A binder for this site on a YbgC/FadM family acyl-CoA thioesterase from Myxococcia faces a mixed chemical problem. The backbone of an exposed strand needs hydrogen-bond partners, while the surrounding surface mingles aromatic, aliphatic and charged side chains.

Target sequence: MPGTPGRFPVKVYYEDTDSLSVVYYANYLKYLERGRSEFFAAAGLAPWTLNEQGIIVAVYRADLTFLSPARLGDTLEVVTSVVEYTQHRLVLDQSIVRGKTRSVKGEISLVFLNRDLELREMPDMIAAWLREHWPNR

Starting minibinder, 67 residues: RIRLRQELILTRSGGKIVAVTQVRAEVDSPAEAERVARQFERAGFREFSVREDDDGIYVIDFSFRLN

All structures and binding outcomes here are computed, and none has been measured. Each variant is made from the template, meaning the best design so far, and compared with it.

## Variant 1: L4F

If we make L4F, do we lose affinity? Yes, predicted affinity falls. Leu4, on the binder's first strand, pairs its backbone with target Leu64 and rests against target Leu64 and Phe66. Phenylalanine keeps these contacts, and the strand gains others, but binder Phe40 loses target Ala26. The larger ring may disturb how the binder's helix sits. Leu4 stays.

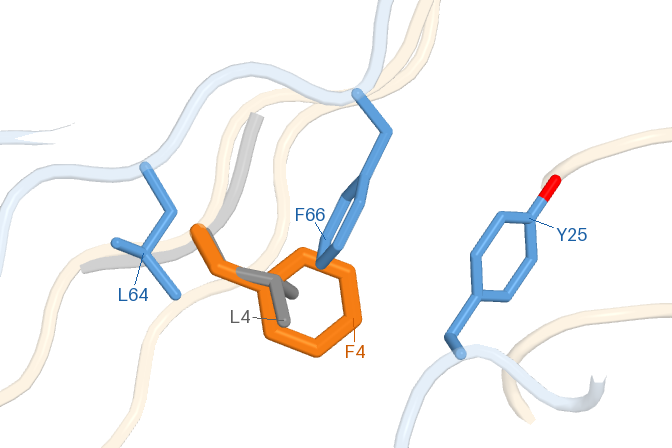
Close-up of L4F, with the old side chain gray, the new one orange, and target Tyr25, Leu64 and Phe66 blue. Throughout, dashed lines are the polar contacts of just the one model drawn; only those that persist from model to model count as bonds in the text.

## Variant 2: A19M and R42L

If A19M and R42L were made, would binding suffer? Yes, it is predicted to suffer badly. On the binder's second strand, Met19 lies against target Leu117, which alanine only grazes. On the binder's helix, Leu42 cannot replace arginine's hydrogen bond to target Tyr24. That loss is a plausible cause, though the mutations are not tested separately. Neither is kept.

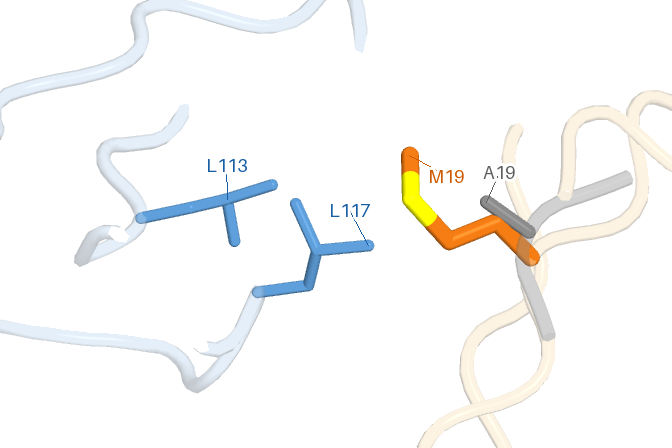
A19M with target Leu113 and Leu117.

## Variant 3: Q39F

Is Q39F expected to gain or lose affinity? It is predicted to lose it. Gln39 on the binder's helix contacts target Tyr24 and Tyr25 and hydrogen-bonds to the latter's backbone. Phenylalanine touches target Tyr24 and Ala26 but cannot make that bond, and binder Phe40 loses its contact with Ala26. Added nonpolar surface seems a poor trade here, so the template stands.

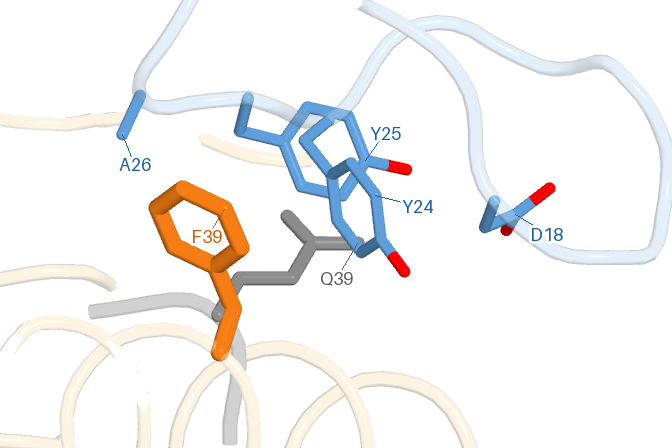
Q39F with target Asp18, Tyr24, Tyr25 and Ala26.

## Variant 4: L8E and F40G

What do L8E and F40G mean for binding? Predicted binding is greatly reduced. In the template, Leu8 on the first strand meets target Tyr60 through backbone pairing and packing, while Phe40 on the helix covers target Ala26 and Leu29. The variant cannot be placed reliably on the target, plausibly because two hydrophobic supports vanish together. It is discarded.

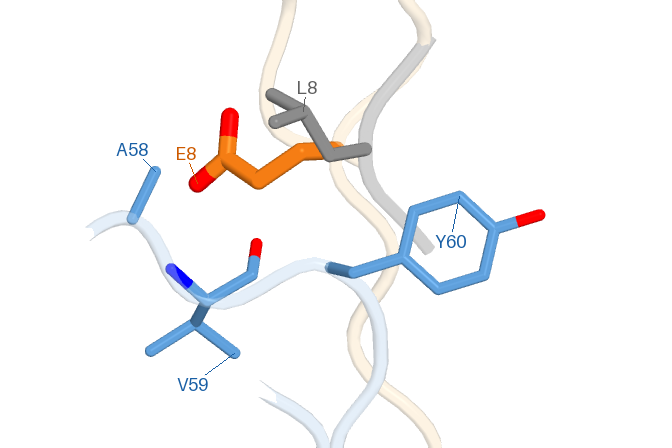
L8E with target Ala58, Val59 and Tyr60.

## Variant 5: L8Q and F40H

If we make L8Q and F40H, do we lose affinity? Yes, predicted affinity falls sharply. These replacements retain more bulk at binder position 40 and avoid a charge at position 8, yet again no dependable binding arrangement emerges. This suggests that at least one position needs hydrophobic character as well as size. The template keeps Leu8 and Phe40.

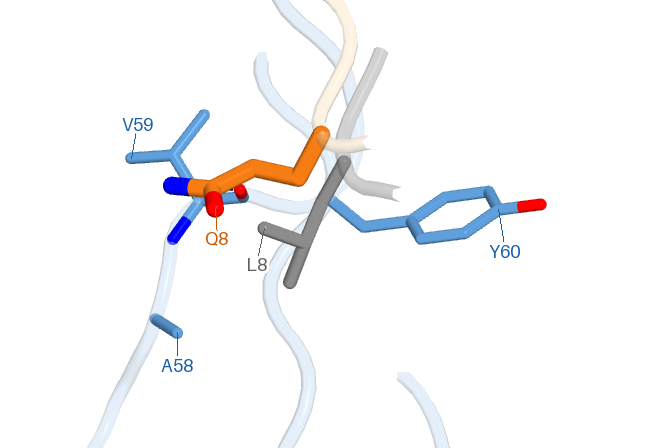
L8Q with target Ala58, Val59 and Tyr60.

## Variant 6: R1K and L10F

Would binding suffer with R1K and L10F? Yes, modelled binding suffers greatly. At the binder's N terminus, lysine exchanges a faint contact with target Phe66 for a firmer one with Thr65. On the first strand, Phe10 presses on target Leu113, which leucine only brushes, but binder Arg12 loses its salt bridge to target Glu118. The added packing may not repay that loss. Both mutations are dropped.

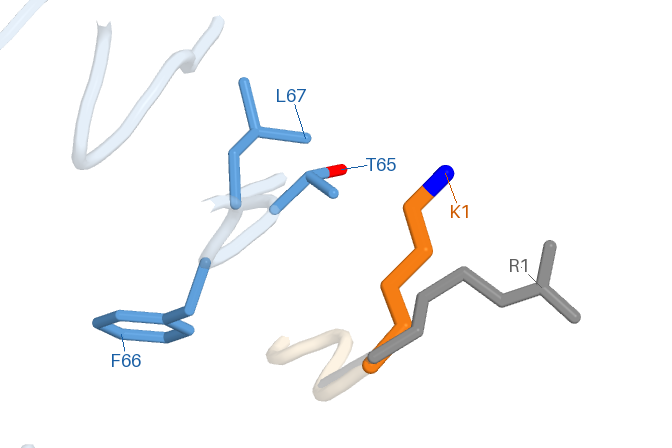
R1K with target Thr65, Phe66 and Leu67.

## Variant 7: Q6N

Should we expect Q6N to gain or lose affinity? A large loss is expected. On the binder's first strand, the shorter asparagine preserves backbone pairing with target Ala62 and even adds packing and another hydrogen bond to that residue. The contacts do not explain the result. The template is unchanged.

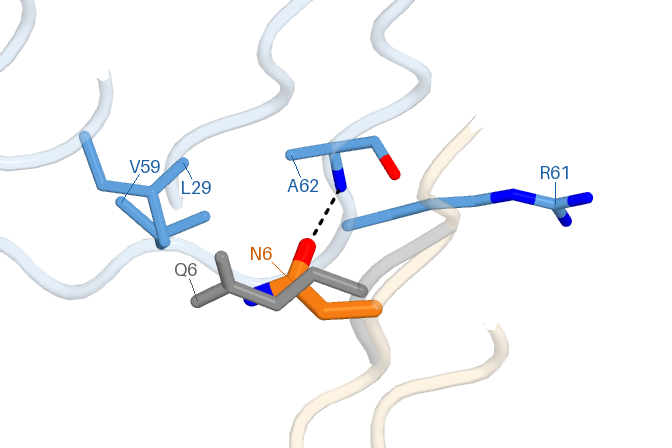
Q6N with target Leu29, Val59, Arg61 and Ala62.

## Variant 8: Q39D

What is the binding consequence of Q39D? Predicted binding is enhanced. Aspartate retains glutamine's contacts with target Tyr24 and Tyr25, including the hydrogen bond to the Tyr25 backbone, and binder Arg42 now also leans on Tyr24. Because Tyr25 begins a target helix, where backbone NH groups tend to be exposed, a short, negatively charged acceptor may suit it especially well. Q39D joins the template.

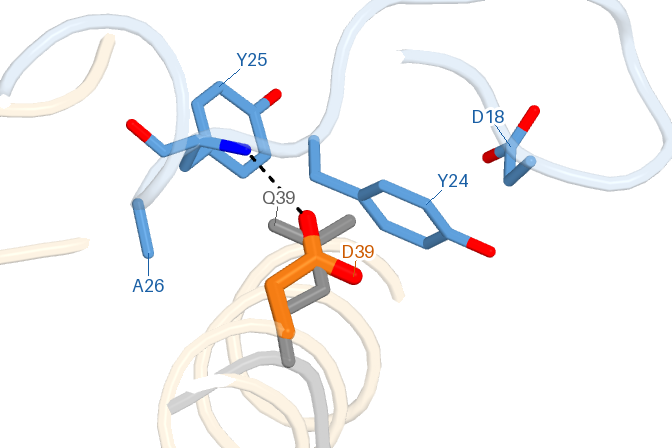
Q39D with target Asp18, Tyr24, Tyr25 and Ala26.

## Variant 9: R3K and L8I

If we make R3K and L8I, do we lose affinity? Yes, computed affinity drops steeply. Both lie on the binder's first strand. Position 3 still only skims target Leu64 and Thr65, and Ile8 retains the pairing and packing with target Tyr60. Binder Arg5 comes near the similarly charged target Arg61. Isoleucine's branching close to the backbone might fit less well, but the contacts give no clear cause. The pair is not adopted.

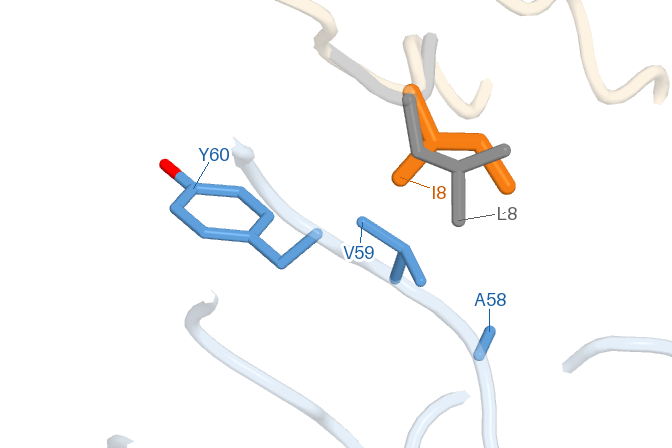
L8I with target Ala58, Val59 and Tyr60.

## Variant 10: R1S and L4S

If R1S and L4S were made, would binding suffer? Yes, severely, according to the prediction. Neither serine holds a steady contact, and the binder shifts: its Ile2 leaves target Tyr25 and Phe66, while its Thr21 and Gln22 meet target Val59 and Tyr60. Losing Leu4's grip on target Leu64 and Phe66 is the likelier cause, since binder Arg1 only grazes target Leu67 beforehand. The template stands.

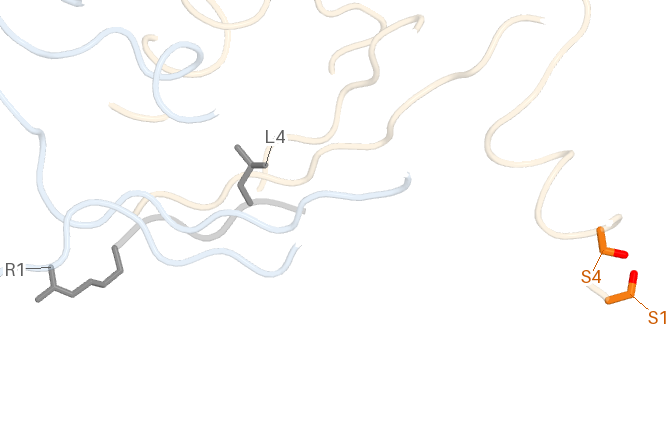
L4S and R1S, with the old binder laid onto the new pose.

## Variant 11: L10Y and R42K

Are L10Y and R42K expected to gain or lose affinity? A large loss is predicted. Binder Leu10 rests on target Leu119, whereas tyrosine makes only glancing contact with target Leu113 and Leu117. Lys42 keeps arginine's charge but loses its hydrogen bond and packing with target Tyr24, suggesting that charge alone is insufficient. Binder Arg12 also loses its salt bridge to target Glu118. Neither mutation is kept.

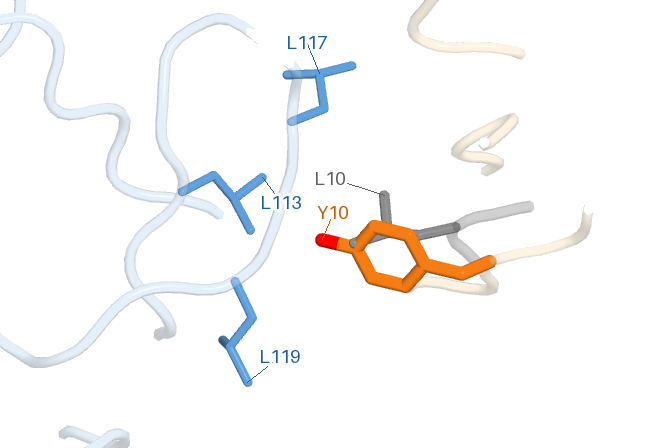
L10Y with target Leu113, Leu117 and Leu119.

## Variant 12: D39V and R42F

How do D39V and R42F affect binding? Modelled binding is much reduced. These nonpolar side chains remove the binder helix's hydrogen bonds to target Tyr24 and the Tyr25 backbone. Val39 still contacts Tyr24, but Phe42 hardly reaches it, and binder Phe40 loses target Tyr25, Ala26 and Leu29. The polar pair may help seat the hydrophobic residue between them, and it stays in the template.

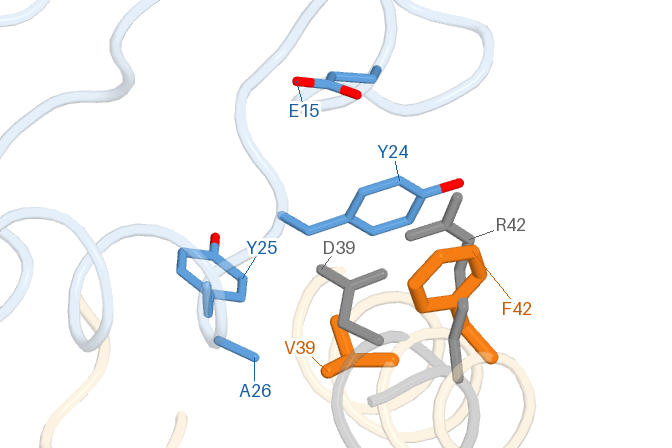
D39V and R42F with target Glu15, Tyr24, Tyr25 and Ala26.

## Variant 13: R3K and R35K

If we make R3K and R35K, do we lose affinity? No, we are predicted to gain it. On the binder's helix, Lys35 retains the salt bridge to target Asp18 and the packing against Tyr25, but gives up a hydrogen bond to that tyrosine. Binder Lys3 remains peripheral. Target Arg61 loses its salt bridge with binder Glu7 and contacts binder Arg5 instead, despite their like charges.

These changes do not readily explain the gain, but both mutations enter the template. Since R3K is tolerated here, L8I becomes the likelier liability in variant 9.

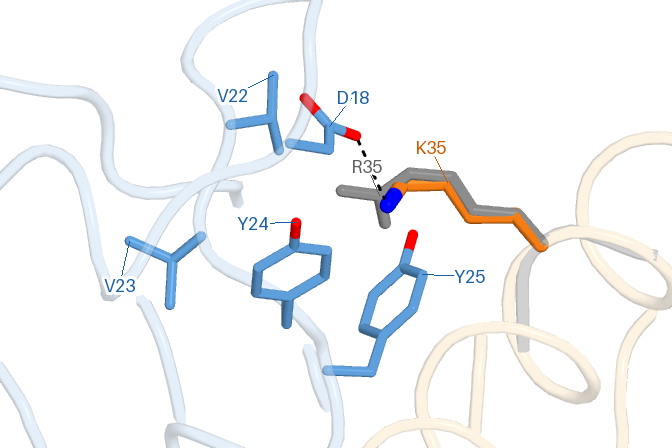
R35K with target Asp18, Val22, Val23, Tyr24 and Tyr25.

## Variant 14: I2V and Q6M

Would I2V and Q6M make binding suffer? No, predicted binding improves. On the binder's first strand, Val2 preserves isoleucine's packing against target Tyr25 and Phe66 and its backbone pairing with Phe66. Met6 keeps the pairing with target Ala62 and adds packing against Ala62 and Leu29. A flexible, nonpolar chain plausibly suits this patch better than an amide, although neither mutation is tested alone. Both are carried forward.

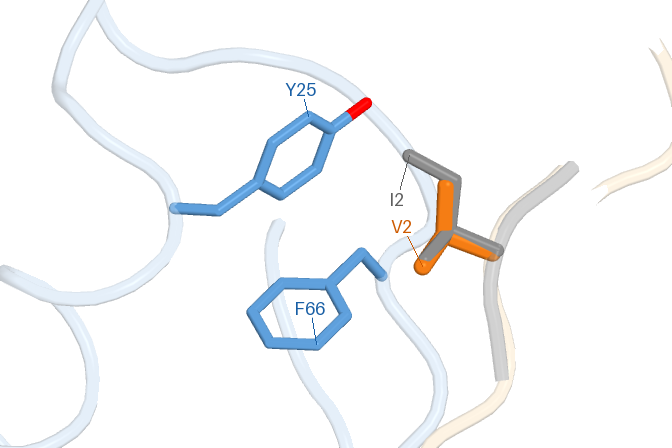
I2V with target Tyr25 and Phe66.

## Variant 15: R1S and E47D

Are R1S and E47D likely to gain or lose affinity? Likely neither, as predicted affinity holds about level. Binder Ser1 only brushes target Thr65 and Phe66, where arginine lies against Thr65. Binder loop position 47 has no lasting contact with either acid in place. The template stays, and the tolerance of R1S further implicates L4S in variant 10.

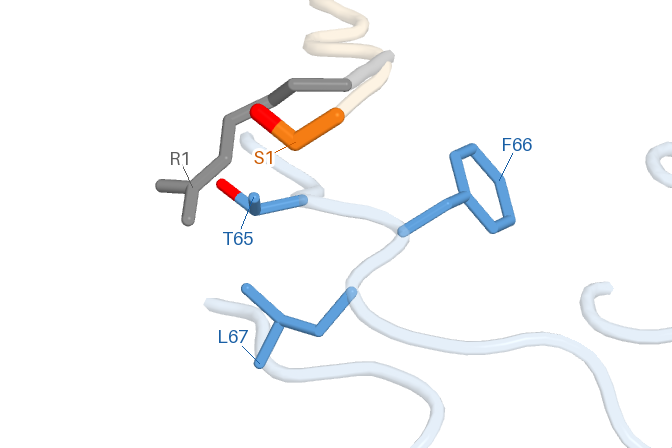
R1S with target Thr65, Phe66 and Leu67.

## Variant 16: M6Y and N67V

What happens to binding with M6Y and N67V? It is predicted to be far weaker. Binder Tyr6 maintains the contacts with target Ala62 but touches Val59 in place of Leu29. At the binder's C terminus, valine scarcely reaches target Leu117, which asparagine rests against. A rigid ring may be unable to follow methionine's path, though either mutation could be responsible. Neither is kept.

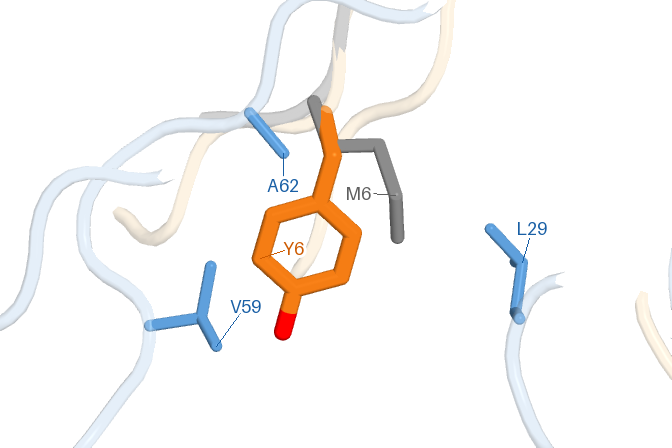
M6Y with target Leu29, Val59 and Ala62.

## What the target wants

The best design is variant 14, which carries I2V, R3K, Q6M, R35K and Q39D and is predicted to bind far better than the start.

Final sequence: RVKLRMELILTRSGGKIVAVTQVRAEVDSPAEAEKVARDFERAGFREFSVREDDDGIYVIDFSFRLN

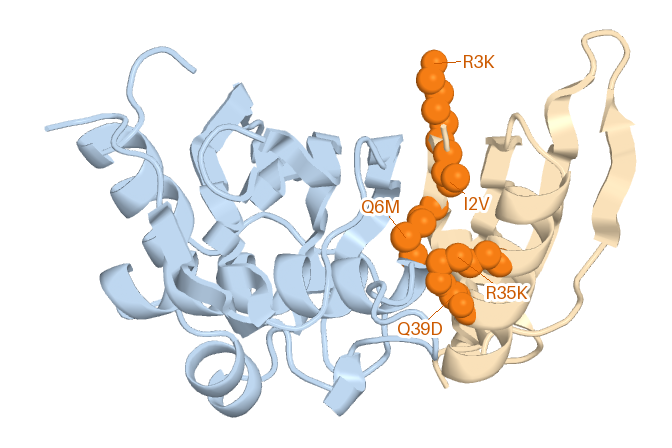
The whole final complex, with the target pale blue, the binder pale orange and the side chains that differ from the start as orange spheres.

The predictions favor a binder strand whose positions 2, 4, 6 and 8 pair with the backbone of target Phe66, Leu64, Ala62 and Tyr60. Nonaromatic hydrophobic side chains do best along it: valine, leucine, methionine and leucine, respectively. Further along, they favor keeping binder Leu10 and the salt bridge from Arg12 to target Glu118.

On the binder's helix, they favor hydrophobic Phe40 against target Tyr25, Ala26 and Leu29, with specific polar partners nearby. Asp39 accepts a hydrogen bond from the target's Tyr25 backbone, Arg42 engages target Tyr24, and Lys35 pairs with target Asp18.

They disfavor phenylalanine at binder positions 4 and 39 and asparagine at 6. Evidence from paired mutations also argues against aromatic rings at 6 and 10, serine at 4, and replacing Leu8, Phe40 or Arg42. Binder positions 1 and 47 appear more forgiving.